User: The target is the putative GTP-binding protein EngB from Methanothrix.

Target sequence: MSKEVVLIGRSNVGKSTLFWELTGKKVPIGKRPGITQYPFKTKVGNVFYVDMPGYGFMFRTTKADQEKTKDLIVHYFEEHAREILLAVQVIDAASFLDIADRWEGRGEVPMEIELWEFLDDLGLDSVLAANKMDRIAKQDRDGALDLICERLGMLPPWTQWQDRVAPISAKRGQIEPLRAVISRKVAVA

Starting nanobody, numbered sequentially like the target: QVQLVESGGGLVQPGGSLRLSCAASGFTVSTYSFAWFRQAPGKEREGVSWLLKGGGITTYVDSVKDRFTISRHNANNTVYLQMNMLKPEDTAIYYCAARRRGLGFSDSNSYDYWGQGTQVTVSS

Backbone model:
């Protein structure tokens, strides 16, 4: 039975760049409204890497299109749960807290919290790829990661969660914390 | 046969506290996600607090953050909303709602079960 490493997250968090860093394959990036997105899958070694469609608002997409994407995501994870070796939720670490606060200010559940809970509820092994760390000043990084962890139900310090939280900068190829988590999961599969 | 029954509402002075209860029957509270919604006179119903099933993460709208706490008590099959430092603008009918797992918890139309509501009035 093939094992999968599945990438998921909101649009514009650098998920496609990360997918390229992990696989050497470019995910098609559509700029046209209304284009339906589907999982993009490629094999590396004995493992399939899967790039899920971006979760969240897309420019000029309908509410029905957004609901269709949510249904596709839920269906995929529920049907593939036994095959998923690791779910990789990608976030923009530099904007996560501000975005979450804006959603709560509008009376809405922040998307990244909702997704993190969904993966945990399914009993999947998951890791948070906290991307764009290069946008956070070095002296502020531990504090930012601690706050992100708190919002996702992980008690600080974030460093006790190195198997669940991987600070990275995909555009700079600095993804070793994530590669380490993936390698450990592949080794015991 | 599935039922949610709210209780604990009432009249309270500004700065006071109330604890709302949402007793569930016909299903186990640990298998659903819960939300509290509220509706003030002449206003649209709005979300207040969410308890997500998976890891037990709670979220709140800004206006109640640090004043309200949602919790789940599995032994008596009940979800609670502890409301502290109440303000006149918290006056509303409060509704408990439950849904299966998934995405879209902010959308009140996505909830399968609703209580009848309990009135909270914050007035001098």
């Amino acid at each position: 039975m093939s094992k999968e490493v599945v990438l998921i997250g909101r649009s514009n968090v650098g998920k496609s760049t990360l997918f390229w860093e992990l696989t050497g394959k470019k995910v098609p990036i559509g700029k046209r409204p209304g284009i339906t997105q589907y999982p993009f899958k490629t094999k590396v070694g004995n493992v399939f890497y899967v790039d899920m469609p971006g979760y969240g608002f897309m420019f000029r997409t309908t509410k029905a299109d957004q609901e269709k994407t949510k249904d596709l995501i839920v269906h995929y994870f529920e049907e593939h749960a036994r095959e998923i070796l690791l779910a990789v939720q990608v976030i923009d670490a530099a904007s996560f807290l501000d975005i979450a606060d804006r959603w709560e200010g509008r009376g809405e559940v922040p998307m990244e919290i909702e997704l993190w809970e969904f993966l945990d509820d399914l009993g999947l092994d998951s890791v948070l790829a906290a991307n764009k760390m290069d946008r956070i000043a070095k002296q502020d990084r531990d504090g930012a990661l601690d706050l992100i962890c708190e919002r996702l139900g992980m008690l600080p310090p974030w460093t006790q969660w190195q198997d669940r939280v991987a600070p990275i900068s995909a555009k700079r190829g600095q993804i070793e914390p994530l590669r380490a988590v993936i390698s450990r999961k592949v080794a015991v599969a | 046969q599935v039922q949610l029954v709210e209780s604990g509402g009432g009249l309270v002075q500004p700065g006071g506290s109330l604890r709302l209860s949402c007793a569930a029957s016909g299903f186990t509270v640990s298998t659903y996600s819960f939300a509290w919604f509220r509706q003030a006179p002449g206003k649209e119903r709005e979300g207040v607090s969410w308890l997500l099933k998976g890891g037990g993460i709670t979220t709140y709208v800004d206006s109640v953050k640090d004043r309200f706490t949602i919790s789940r008590h599995n032994a008596n099959n009940t979800v609670y909303l502890q409301m502290n430092m109440l303000k006149p603008e918290d006056t509303a009918i409060y509704y408990c709602a439950a849904r299966r797992r998934g995405l879209g918890f902010s959308d009140s139309n996505s909830y399968d079960y609703w209580g009848q509501g309990t009135q909270v009035t914050v007035s001098s």

Expert: Every structure and binding outcome here comes from prediction, not measurement.

User: What does G102A do in the first trial?

Expert: It is predicted to be strongly deleterious. The binder's G102, in CDR3, only grazes the target's V74 and F118, and with alanine the model finds no reliable binding arrangement. Even a methyl group may be too much here, or the loop may need glycine's flexibility.

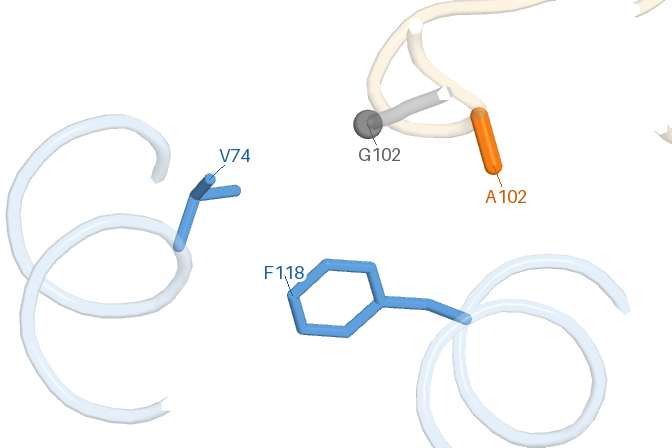
G102A overlaid on the reference pose near target V74 and F118, with the old side chain gray, the new one orange and target residues blue. Each close-up shows one of several predicted models, with close polar atoms joined by dashes; a bond that most other predictions lack is treated as absent in the text.

User: And G102N?

Expert: This also underperforms badly in silico. Glycine's light touch on target V74 and F118 gives way to an uncertain complex. With both polar and nonpolar replacements faring poorly, space or backbone shape is the likelier constraint.

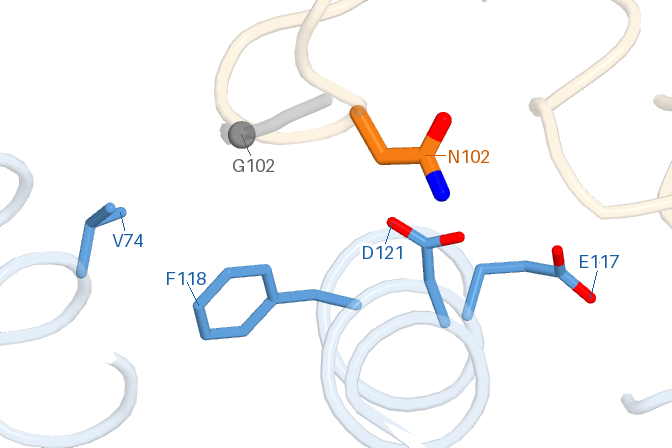
G102N overlaid on the reference pose near target V74, E117, F118 and D121.

User: How about G54D/G56H/T59R in CDR2?

Expert: The set is expected to hurt a great deal. In the reference, G54's backbone hydrogen-bonds to target E117, G56 brushes that residue, and T59 rests against target I113. The variant cannot be placed with confidence. Aspartate beside E117 could be repelled, but no edit can be blamed individually.

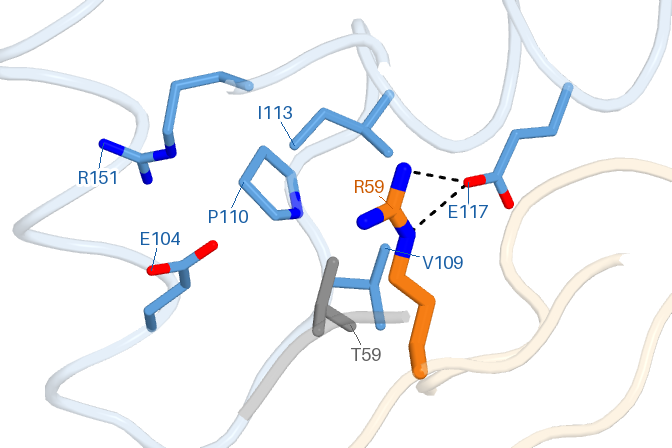
T59R near target E104, I113 and R151.

User: What happens with K53M/G55M/S106A?

Expert: The modelled interaction gets much weaker. Originally, K53 forms a salt bridge with target D121, G55's backbone bonds to target E117, and CDR3's S106 hydrogen-bonds to the backbone of target V109. No dependable pose remains. Removing lysine's charge and serine's hydroxyl could both matter, though their effects are not separated.

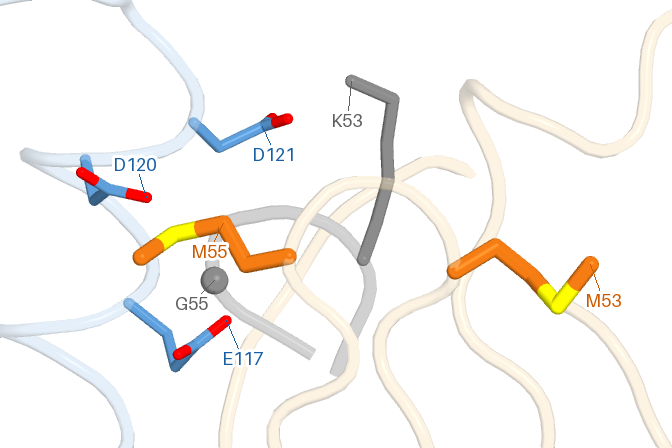
G55M and K53M overlaid on the reference pose near target E117, D120 and D121.

User: What about S106Y alone?

Expert: It is predicted to be very harmful. Serine sits against target E108 while bonding to V109's backbone, and the tyrosine variant has no convincing fit. A large ring probably cannot occupy that spot beside the target's loop.

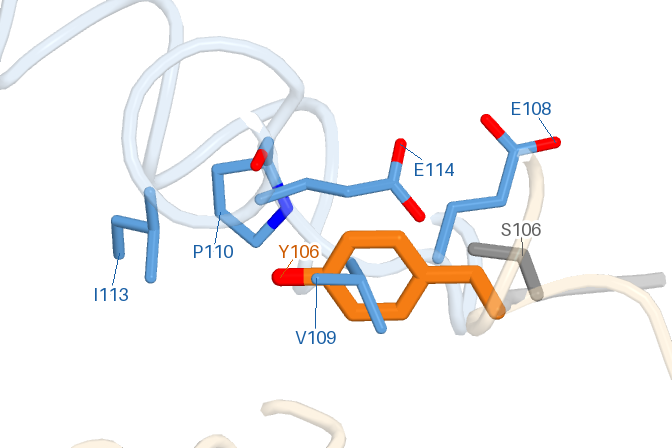
S106Y overlaid on the reference pose near target E108, V109 and P110.

User: And S106H?

Expert: Histidine is expected to hurt severely too. Serine's contacts with target E108 and V109 are replaced by an unresolved binding mode. Histidine can form hydrogen bonds, so its ring's size or geometry may be the obstacle.

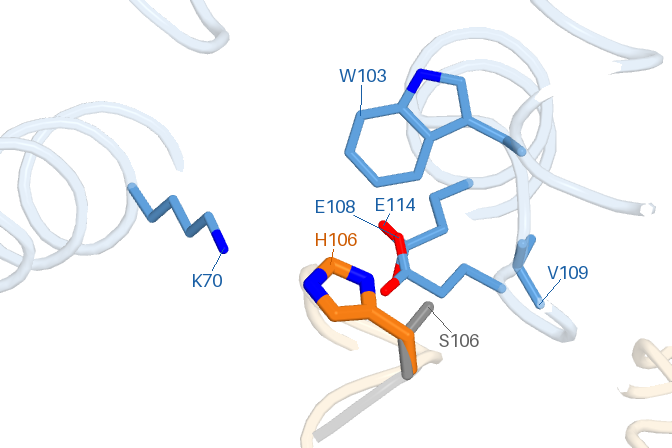
S106H near target W103, E108 and V109.

User: How does W50H/L52N/K53N fare?

Expert: It underperforms by a wide margin in silico. These CDR2 residues normally lie against the target's V109, E117 and D121, respectively, and afterward the nanobody's placement is unclear. The edits shrink two hydrophobic surfaces and remove the charge behind a salt bridge, any of which might contribute. The starting design is still the reference.

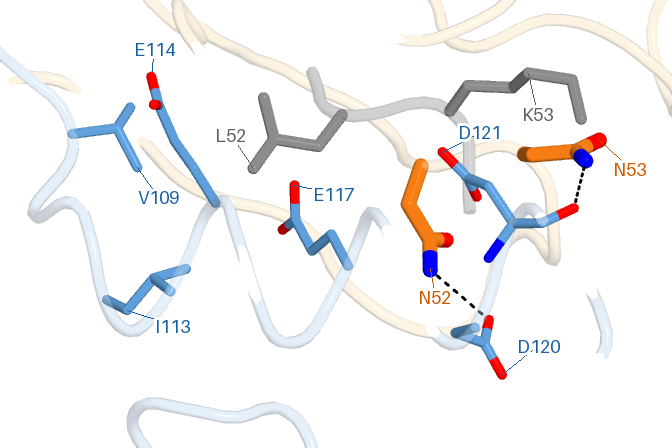
K53N and L52N near target E117, D120 and D121.

User: What comes of G55R/I57V/S106N?

Expert: The combination is predicted to be beneficial and becomes the reference. R55 keeps glycine's backbone bond to target E117, lies along target W116, E117 and D120, and forms a salt bridge with D120. Arginine plausibly suits this acidic helix, despite the target's positive R164 nearby.

V57 retains isoleucine's contacts with target I113 and L152 and adds E117. N106 preserves serine's bond to the backbone of target V109 and its contact with E108, and now packs against V109 too. Elsewhere, the binder's R101 stops packing against target D121, and its L103 against target K70. The credit belongs to the three edits together.

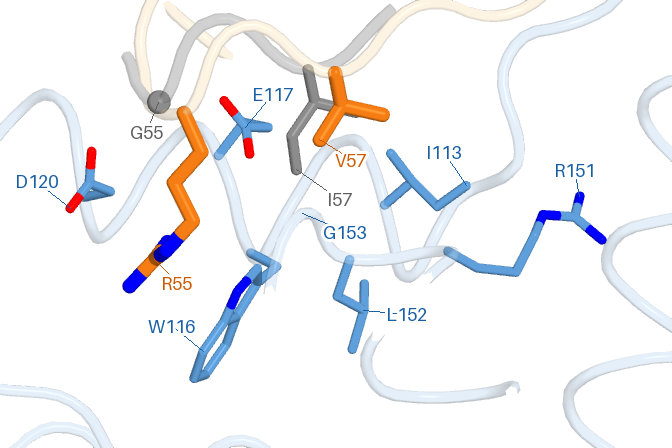
G55R and I57V near target I113, W116, E117, D120 and L152.

User: What does F105Y do in CDR3?

Expert: The modelled interaction gets stronger, so this edit is carried forward. Like phenylalanine, tyrosine packs against target V109 and E114 and bonds to E114 through its backbone. These unchanged contacts do not explain the gain.

The differences lie in CDR2: L52 picks up target V109 and I113, R55 gains a salt bridge with target E117, and G54 loses its backbone bond to E117. A small repositioning may be responsible.

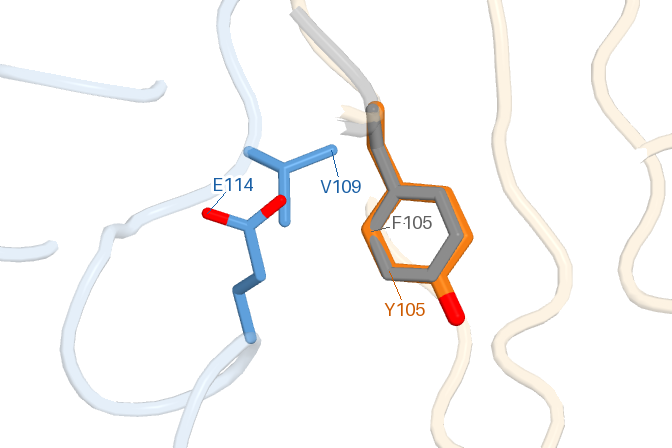
F105Y near target V109 and E114.

User: And G54N?

Expert: It outperforms the reference in silico and takes its place. Glycine now only skims target E117, D120 and D121. Asparagine hydrogen-bonds to E117 and D121, makes backbone-mediated bonds with E117, and nestles against E117 and D120. A neutral amide can donate hydrogen bonds to this acidic cluster without adding negative charge, which probably helps.

Binder K53 also gains a backbone bond to E117 but packs less against D121. R55 reaches target G153 and T59 reaches target E104, while L52 gives up its two recent contacts.

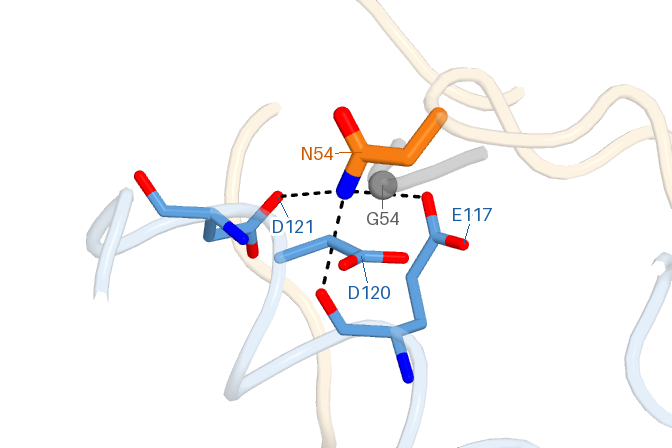
G54N near target E117, D120 and D121.

User: What about G104T in CDR3?

Expert: The edit is predicted to be highly deleterious. The binder's G104 offers a backbone hydrogen bond to target E114, and with threonine no trustworthy complex emerges. A branched side chain may crowd this close approach or distort the loop.

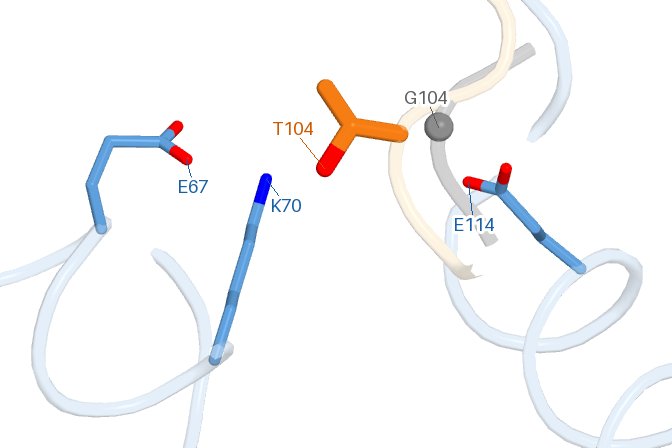
G104T near target E67, K70 and E114.

User: How does L52T turn out?

Expert: The modelled interaction weakens sharply. Threonine keeps leucine's contact with target E117 and even adds a hydrogen bond to it, while binder R55 regains contacts with target W116 and E117. However, K53 loses its backbone bond to E117, N54 its packing there, and L103 its contact with target L115. Leucine's bulk may hold its neighbors in place, a role an extra hydrogen bond would not fill.

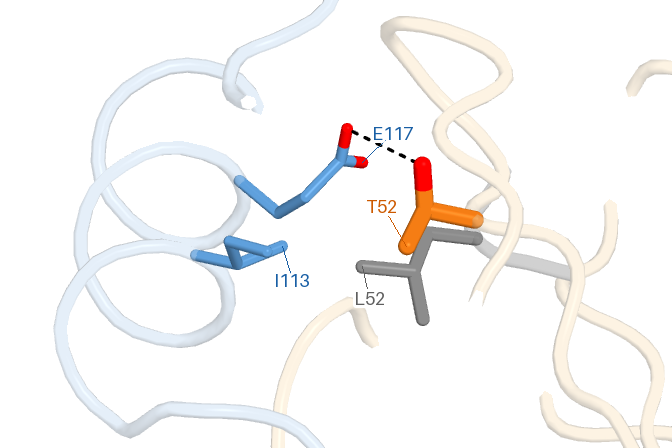
L52T near target I113 and E117.

User: What does the binder's N109D do?

Expert: It is predicted to be neutral, and the reference is unchanged. Neither asparagine nor aspartate at this CDR3 position makes lasting contact with the target, which probably explains the tolerance.

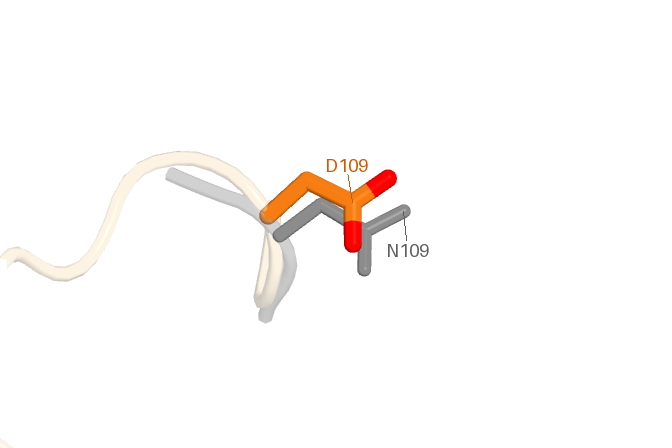
N109D, with no target residue close enough to draw.

User: What about G102N on the current reference?

Expert: It is again expected to hurt greatly. G102 now bonds to target D121 through its backbone, and asparagine leaves the binding mode in doubt. The preference for glycine appears to survive the surrounding edits.

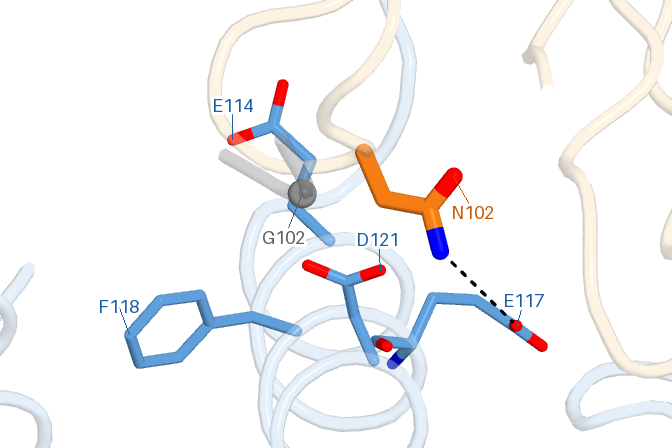
G102N near target E114, E117, F118 and D121.

User: And R100E?

Expert: This charge reversal in CDR3 is predicted to be harmless but no improvement, so it is not kept. Arginine and glutamate alike make only glancing contact with target D121, apparently too little for charge to matter.

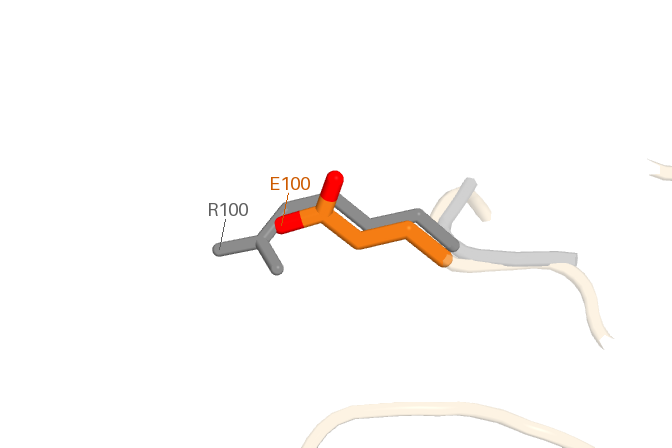
R100E, with no target residue close enough to draw.

User: Which design is best overall?

Expert: The one carrying G54N/G55R/I57V/F105Y/S106N, which far outperforms the start in silico and has a confidently modelled interface.

Its sequence: QVQLVESGGGLVQPGGSLRLSCAASGFTVSTYSFAWFRQAPGKEREGVSWLLKNRGVTTYVDSVKDRFTISRHNANNTVYLQMNMLKPEDTAIYYCAARRRGLGYNDSNSYDYWGQGTQVTVSS

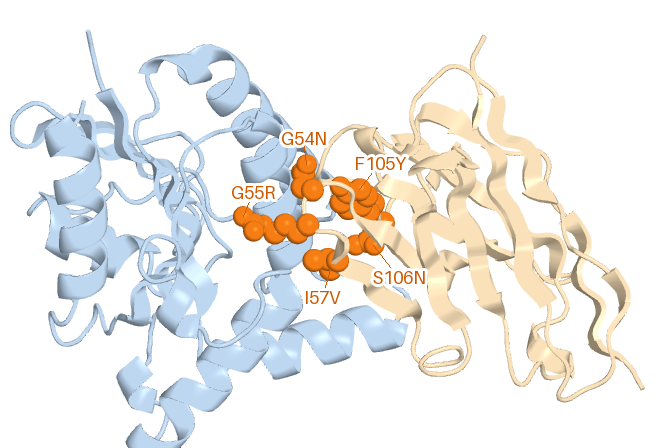
The whole final complex, with the target pale blue, the binder pale orange and side chains that differ from the start as orange spheres.

User: What does this target want from a binder?

Expert: The predictions favor positive side chains and hydrogen-bond donors facing the target's acidic E114, E117, D120 and D121. In CDR2, that means K53 pairing with D121, R55 with D120, and N54 bonding to E117 and D121. Salt bridges from binder R101 to target E78 and binder K65 to target E104 add to the modelled interface.

Hydrophobic residues supply the packing: binder W50 and Y105 against target V109, L52 against target E117, V57 against target L152, and L103 against target L115 and F118. In CDR3, the predictions favor glycine at 102 and 104, whose backbones bond to the target, and a compact polar residue such as asparagine at 106.

They argue against side chains at those two glycines, rings at 106, and trading L52's bulk for a small polar group. Negative charge is tolerated at binder positions 100 and 109, which contribute little contact, but brings no predicted gain.